# Tuning an antibody Fv against a TFIIS-type domain

An arginine on a β-strand is the landmark of this site, with an aspartate nearby and a loop of lysines and cysteines just after it. The target is a TFIIS-type domain-containing protein from Christensenellaceae, possibly a single domain of it, and the binder is an antibody Fv.

Target sequence: MANFFGKDGKQLTDEELEQAVGGLTFTEGSSFFKLMMQKKCSHCGSIEFTVDAVSQNKDTVYVRCKKCGTVYDLENK

Starting design: VH: EVQLVESGGGLMRPGGSLKLSCAASGFTFSDYGMSWVRQTPEKRLEWVAYIFLDGSYTYYADTEKGRFTISRDNAKNTLYLQLSSLKIEDTAMYYCVRLNEYTYHADYWGQGTSVTVSS VL: DIKMTQSPSSMYASLGERVTFTCKASQDVFIYVSWFQQRPGKSPKTLIYRTSTLADGVPSRFSGSGSGQDYSLTISSLEYEDMGVYFCLQDRYYPPTFGGGTKLELK

All structures here are modelled, and each effect on binding is a computed judgment from how a prediction rates the interface, not a measurement. H: and L: mark the binder's heavy and light chains, while target residues have no prefix. Numbering is sequential along each chain. Each trial builds on the best design so far and is compared with it.

## The Lys67 loop and the Val71 strand

Trial 1 changes H:Phe52 to Lys, in CDR-H2, and is computed to be strongly unfavorable. The phenylalanine lies against Lys67, whereas the variant cannot be placed on the target reliably. A ring suits the greasy stem of a lysine, and a second positive charge there probably repels it.

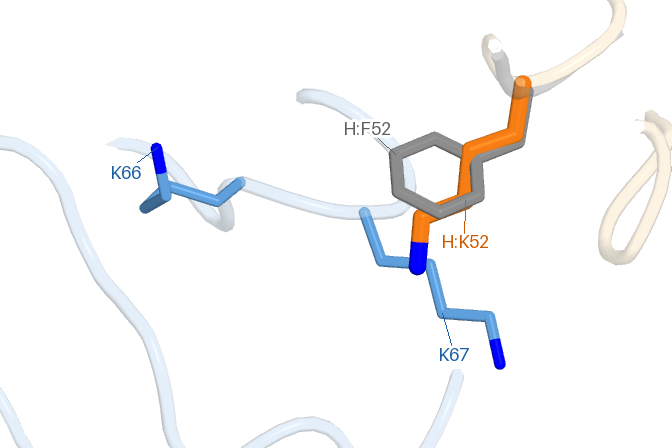
H:Phe52 to Lys, overlaid on the earlier pose near Lys66 and Lys67, with the old side chain gray, the new one orange and target residues blue. Here and below, any dashes link polar atoms that lie close in one sampled model; the description keeps to bonds found in a majority of the models.

Trial 2, H:Phe52 to Asn, underperforms in silico, though less severely. Asparagine only grazes Lys67. It brings no repelling charge, but seems too small to replace the ring's surface.

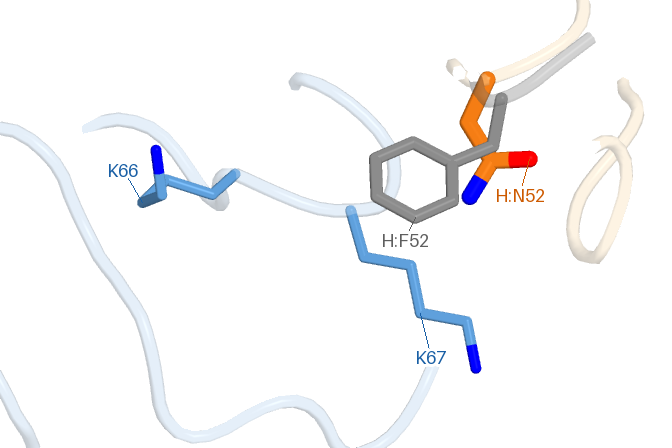
H:Phe52 to Asn beside Lys66 and Lys67.

Trial 3 takes L:Arg92 to Leu, in CDR-L3, and is predicted to diminish binding sharply. The arginine rests on Val71, hydrogen-bonds to its backbone and forms a salt bridge with Asp73. With leucine, no dependable binding mode emerges. Leucine could offer Val71 a hydrophobic partner, so the missing polar interactions are the likely problem.

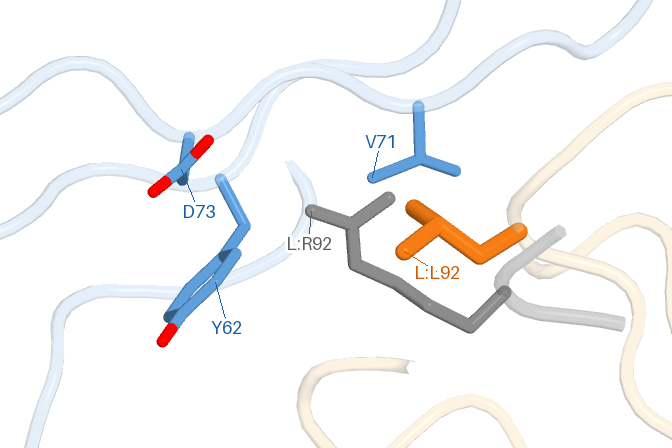
L:Arg92 to Leu with Tyr62, Val71 and Asp73.

Trial 4 combines H:Tyr102 to Asp, L:Ile31 to Ser and L:Arg92 to Tyr, and is far inferior by the score. Beforehand, H:Tyr102 in CDR-H3 covers Asp8 and Gly9, and L:Ile31 in CDR-L1 just brushes Ala53. Afterward the placement is uncertain. Losing the charge partner for Asp73 again is a plausible cause, but the edits cannot be separated.

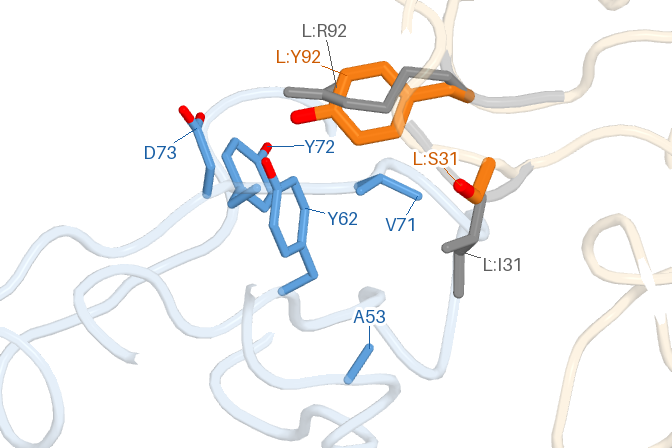
L:Arg92 to Tyr and L:Ile31 to Ser, overlaid on the earlier pose near Ala53, Val71 and Asp73.

In trial 5, H:Tyr50 to Ile underperforms heavily in silico. This CDR-H2 tyrosine hydrogen-bonds to the Lys67 backbone and leans on Cys68, and the variant has no trustworthy pose. Isoleucine is shorter and has no hydroxyl, which suggests that the loop needs a polar group delivered at a tyrosine's reach.

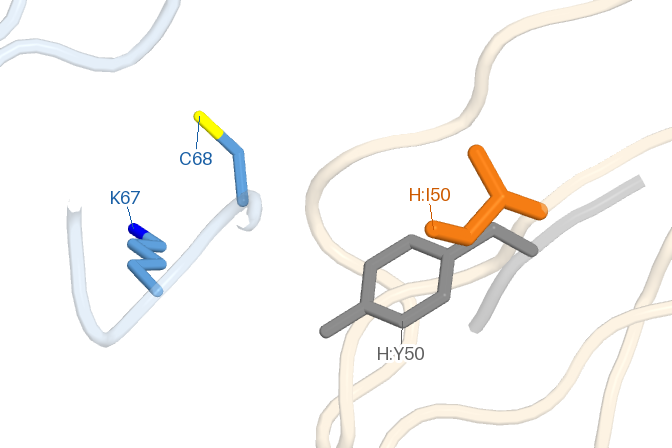
H:Tyr50 to Ile next to Lys67 and Cys68.

Trial 6 makes H:Tyr50 to Thr, H:Tyr104 to Phe and L:Tyr32 to Ala, a set computed to be very unfavorable. H:Tyr104 in CDR-H3 lies across Arg64, Lys66 and Gly69 and bonds to the Lys66 backbone. L:Tyr32 in CDR-L1 bonds to Asp52 while touching Arg64 and Val71. Phenylalanine and alanine cannot make side-chain hydrogen bonds, and threonine's hydroxyl probably falls short of Lys67. The complex no longer models convincingly, and no single edit can be blamed.

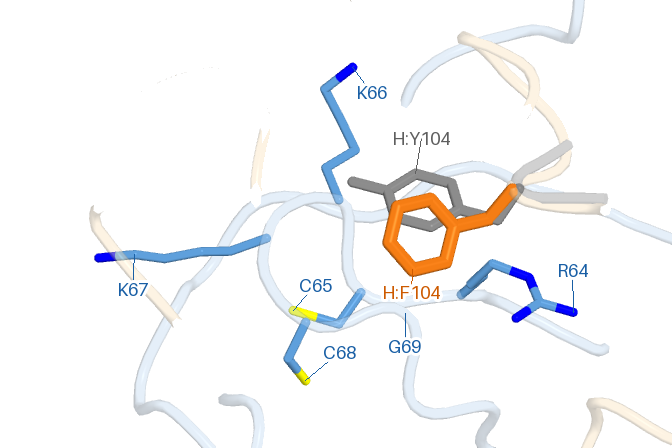
H:Tyr104 to Phe, overlaid on the earlier pose along target residues Arg64 to Gly69.

With trial 7, H:Phe52 to Leu, predicted binding drops steeply. The contact with Lys67 gives way to an unresolved pose. Hydrophobicity alone is evidently not enough, and a flat ring may matter. The contacts do not explain why leucine fares worse than asparagine.

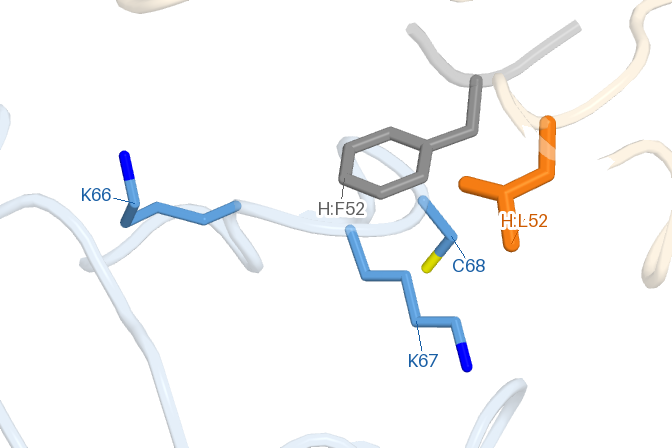
H:Phe52 to Leu near Lys66, Lys67 and Cys68.

## The Asp52 face and the interface edges

Trial 8, L:Arg50 to Tyr in CDR-L2, is level by the score, so the starting design stays. Arginine forms a salt bridge with Asp52 but sits close to the like-charged Arg64. Tyrosine keeps the packing on Asp52 and hydrogen-bonds to it. The lost attraction and the relieved repulsion may roughly cancel.

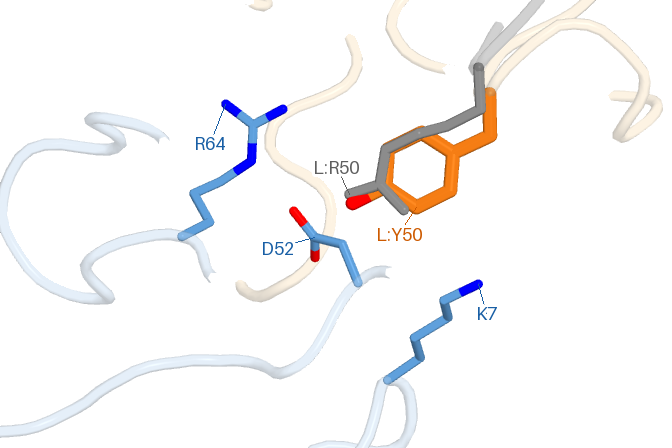
L:Arg50 to Tyr among Lys7, Asp52 and Arg64.

Trial 9 changes L:Phe30 to Ile, in CDR-L1, and is predicted to boost binding. Phenylalanine touches Ala53 and Tyr62. Isoleucine keeps Tyr62, while its neighbor L:Ile31 settles onto Ala53. L:Asp91 in CDR-L3, already salt-bridged to Arg64, adds a backbone hydrogen bond with it. Meanwhile L:Arg92 loses its bond to the Val71 backbone, and L:Tyr94 leaves His43. The smaller side chain may let the light chain seat itself more comfortably. This becomes the best design so far.

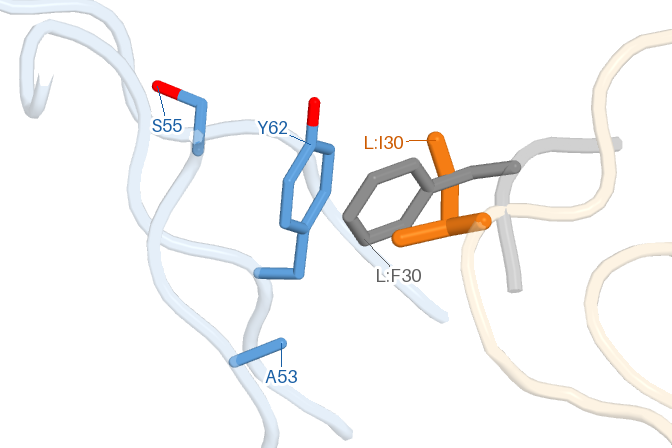
L:Phe30 to Ile with Ala53, Ser55 and Tyr62.

Trial 10 combines H:Tyr102 to Glu, L:Ile30 back to Phe and L:Tyr94 to Lys, and is computed to be about neutral. Glutamate touches Gly9 but not Asp8, and phenylalanine takes Ala53 back from L:Ile31. The lysine, in CDR-L3, retains tyrosine's hydrogen bond to the Cys68 backbone and also reaches Thr70. Gains and losses may be offsetting each other, and none of these edits is kept.

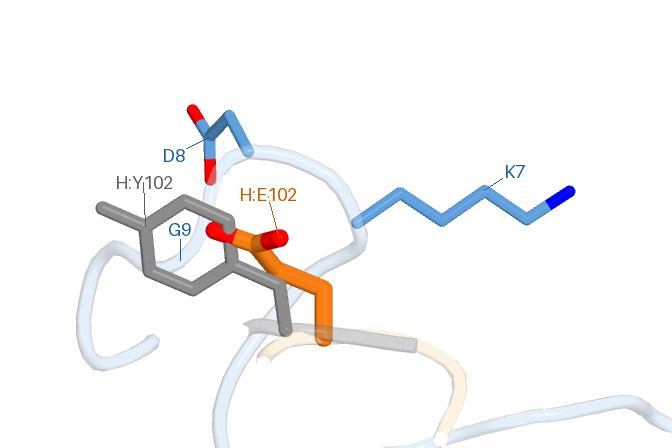
H:Tyr102 to Glu near Lys7, Asp8 and Gly9.

Trial 11, L:Ile31 to Thr, is markedly inferior by the score. Isoleucine rests on Ala53, while threonine makes no lasting contact. L:Arg50 also loses its packing on Asp52, and L:Asp91 its backbone bond with Arg64, although some contacts appear elsewhere. A smaller, polar residue here may shift the way the light chain sits.

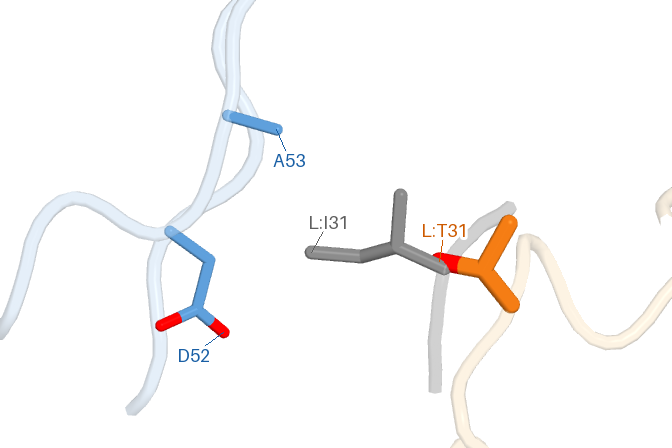
L:Ile31 to Thr beside Asp52 and Ala53.

Trial 12 makes L:Tyr94 to Lys alone, and it outperforms the best design so far in silico. Lysine preserves the bond to the Cys68 backbone, then adds both packing and a hydrogen bond with Thr70. H:Tyr104 also gains a bond to the Gly69 backbone. A flexible chain ending in a donor seems well suited to these neighboring acceptors. The edit joins L:Ile30, and its benefit suggests that the other edits in trial 10 together masked it.

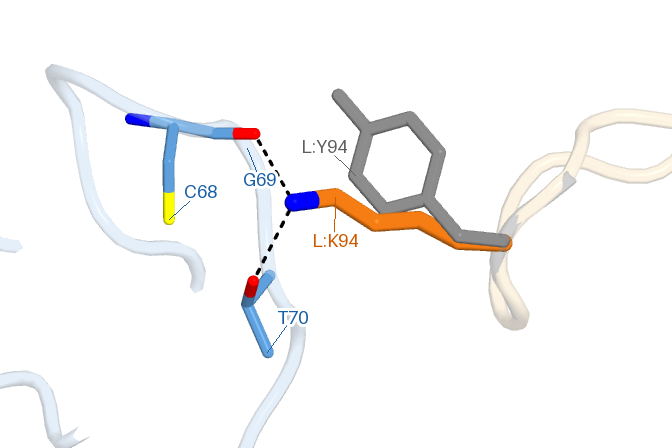
L:Tyr94 to Lys with Cys68, Gly69 and Thr70.

## Around Arg64 and the loop that follows it

Trial 13 repeats H:Phe52 to Asn in the updated design and is predicted to diminish binding. Asparagine again hardly reaches Lys67, and nearby H:Ser56 loses its hydrogen bond to that lysine. The ring may help hold Lys67 where the serine can meet it.

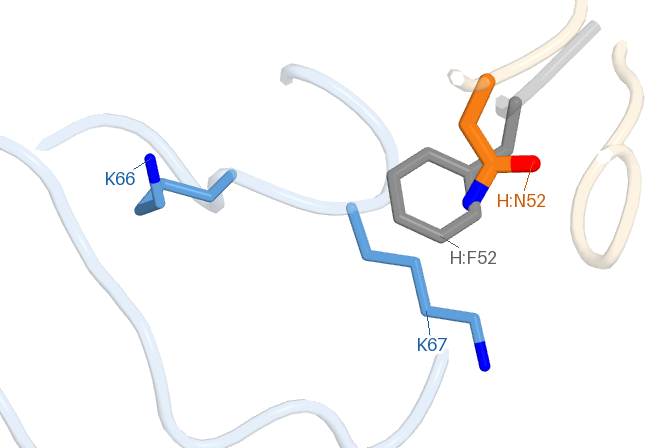
H:Phe52 to Asn shown against Lys66 and Lys67.

Trial 14 brings together H:Phe52 to Tyr, H:Tyr102 to Lys and L:Asp91 to Val, and underperforms by a wide margin in silico. Tyrosine still covers Lys67, although H:Tyr57 loses that contact, and lysine keeps Gly9 but not Asp8. Valine only skims Arg64 and Val71, giving up the salt bridge and backbone bond with Arg64. Leaving that arginine without its countercharge is the leading suspect, though it is not tested alone.

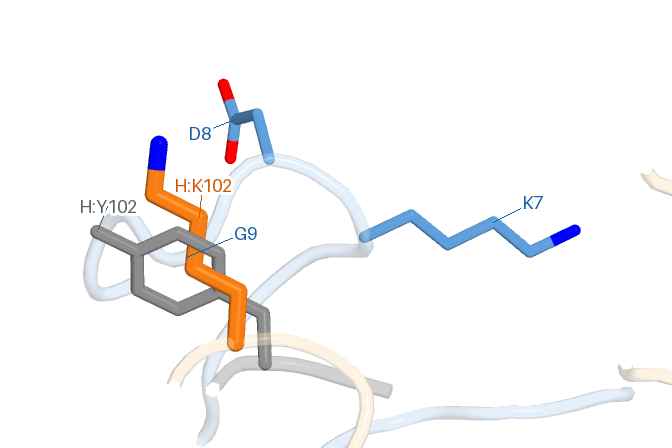
H:Tyr102 to Lys near Lys7, Asp8 and Gly9.

Trial 15 makes H:Ser56 to Leu, H:Tyr102 to Gly and L:Tyr32 to Glu, and is computed to be highly unfavorable. The model finds no reliable arrangement. Leucine cannot replace serine's bond to Lys67, glycine has no side chain to cover Asp8 and Gly9, and glutamate would put an acid beside Asp52, where tyrosine donates a hydrogen bond. Any of these could contribute.

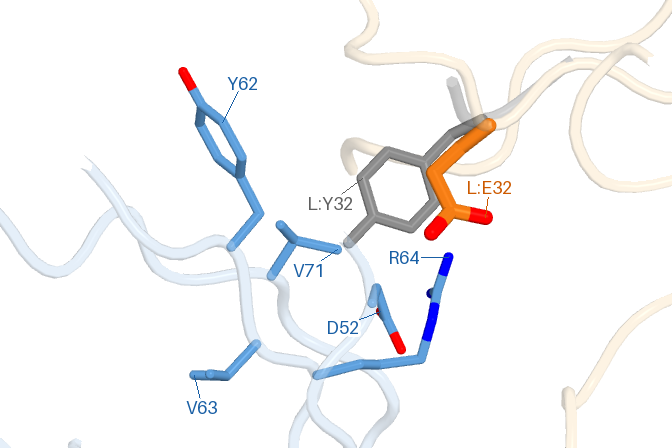
L:Tyr32 to Glu, overlaid on the earlier pose near Asp52, Arg64 and Val71.

Trial 16, with H:Tyr57 to Lys, H:Tyr104 to Trp and L:Asp91 to Ile, is greatly inferior by the score. H:Tyr57 in CDR-H2 normally covers Cys44, Lys67 and Cys68, and H:Tyr104 by now bonds to the backbone of Lys67 and Gly69. The variant's pose is too uncertain to read. Charge repulsion at Lys67, crowding by tryptophan and an unpaired Arg64 are all possible causes.

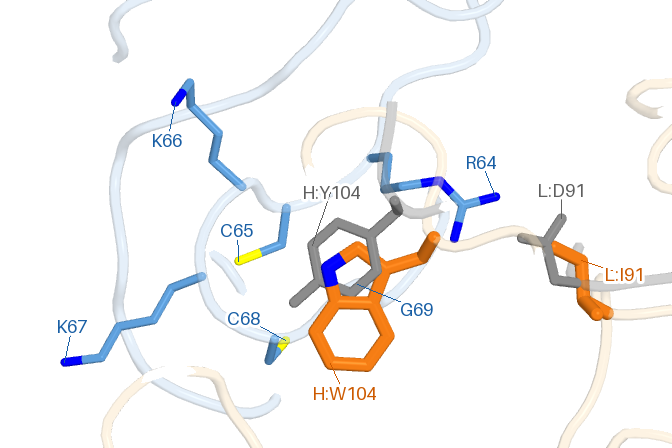
H:Tyr104 to Trp and L:Asp91 to Ile along target residues Arg64 to Gly69.

Trial 17 combines H:Gly33 to His, H:Tyr104 to His and L:Arg50 to Gln, and is superior by the score. Where glycine in CDR-H1 makes no steady contact, H:His33 bonds to the Lys66 backbone. H:His104 stays on Arg64 and Gly69, leaves Cys68, and trades its bonds to Lys67 and Gly69 for one to the Lys66 backbone. L:Gln50 gives up the salt bridge but hydrogen-bonds to Asp52 and Lys7, with no positive charge beside Arg64.

Elsewhere, H:Glu101 gains a salt bridge with Lys66, and H:Tyr102 exchanges Asp8 for Phe5. A closer grip on Lys66 and less repulsion could both help, but the credit belongs to the set, which is carried forward whole.

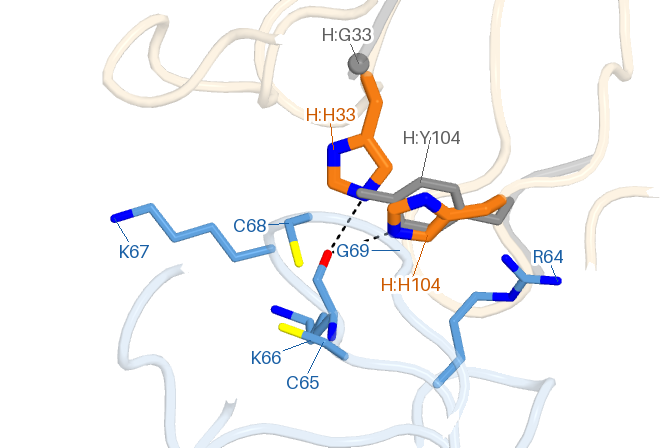
H:Tyr104 to His and H:Gly33 to His along target residues Arg64 to Gly69.

Trial 18, L:Ile31 to Leu, leaves predicted binding essentially unchanged and is not kept. Isoleucine touches Asp52 and Ala53, whereas leucine has no persistent contact. Lost contact therefore cannot by itself explain threonine's large penalty in trial 11. Hydrophobic bulk may support the loop, or the newer design may simply be more tolerant.

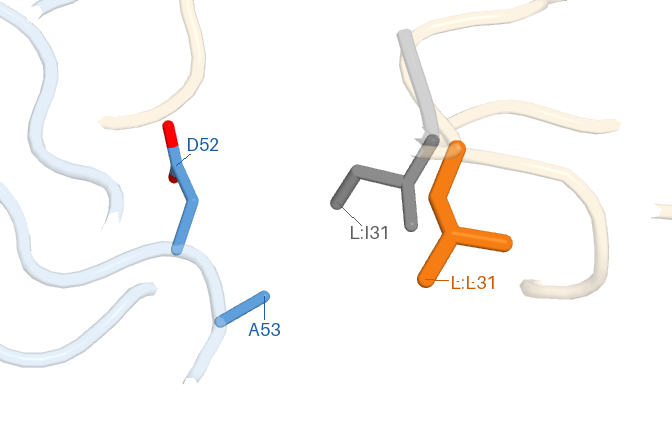
L:Ile31 to Leu beside Asp52 and Ala53.

## The whole interface

The best design overall comes from trial 17. It carries H:Gly33 to His, H:Tyr104 to His, L:Phe30 to Ile, L:Arg50 to Gln and L:Tyr94 to Lys. It far outperforms the start in silico, and its interface is predicted with confidence.

Final design: VH: EVQLVESGGGLMRPGGSLKLSCAASGFTFSDYHMSWVRQTPEKRLEWVAYIFLDGSYTYYADTEKGRFTISRDNAKNTLYLQLSSLKIEDTAMYYCVRLNEYTHHADYWGQGTSVTVSS VL: DIKMTQSPSSMYASLGERVTFTCKASQDVIIYVSWFQQRPGKSPKTLIYQTSTLADGVPSRFSGSGSGQDYSLTISSLEYEDMGVYFCLQDRYKPPTFGGGTKLELK

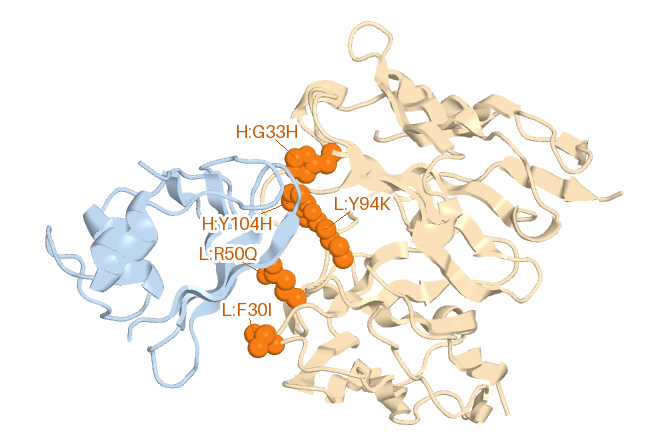
The whole final complex, with the target pale blue, the binder pale orange and side chains that differ from the start as orange spheres.

Along the Lys66 to Thr70 stretch, the predictions favor hydrogen-bond donors aimed at exposed backbone: tyrosine at H:50, lysine at L:94 and, as part of a combined change, histidines at H:33 and H:104. They also favor phenylalanine at H:52 against Lys67, with H:Tyr57 and H:Ser56 alongside.

On the strands, the favored design pairs L:Arg92 with Asp73 and L:Asp91 with Arg64, and offers Asp52 neutral donors at L:32 and L:50. Support for L:Asp91 and L:Tyr32 comes only from combined edits. Near Ala53 and Tyr62, isoleucine is preferred to phenylalanine at L:30, and L:31 accepts isoleucine or leucine.

The predictions argue against a positive charge or a non-aromatic residue at H:52, a short side chain at H:50, a small polar one at L:31, and hydrophobic replacements for the residues that pair with Arg64 and Asp73.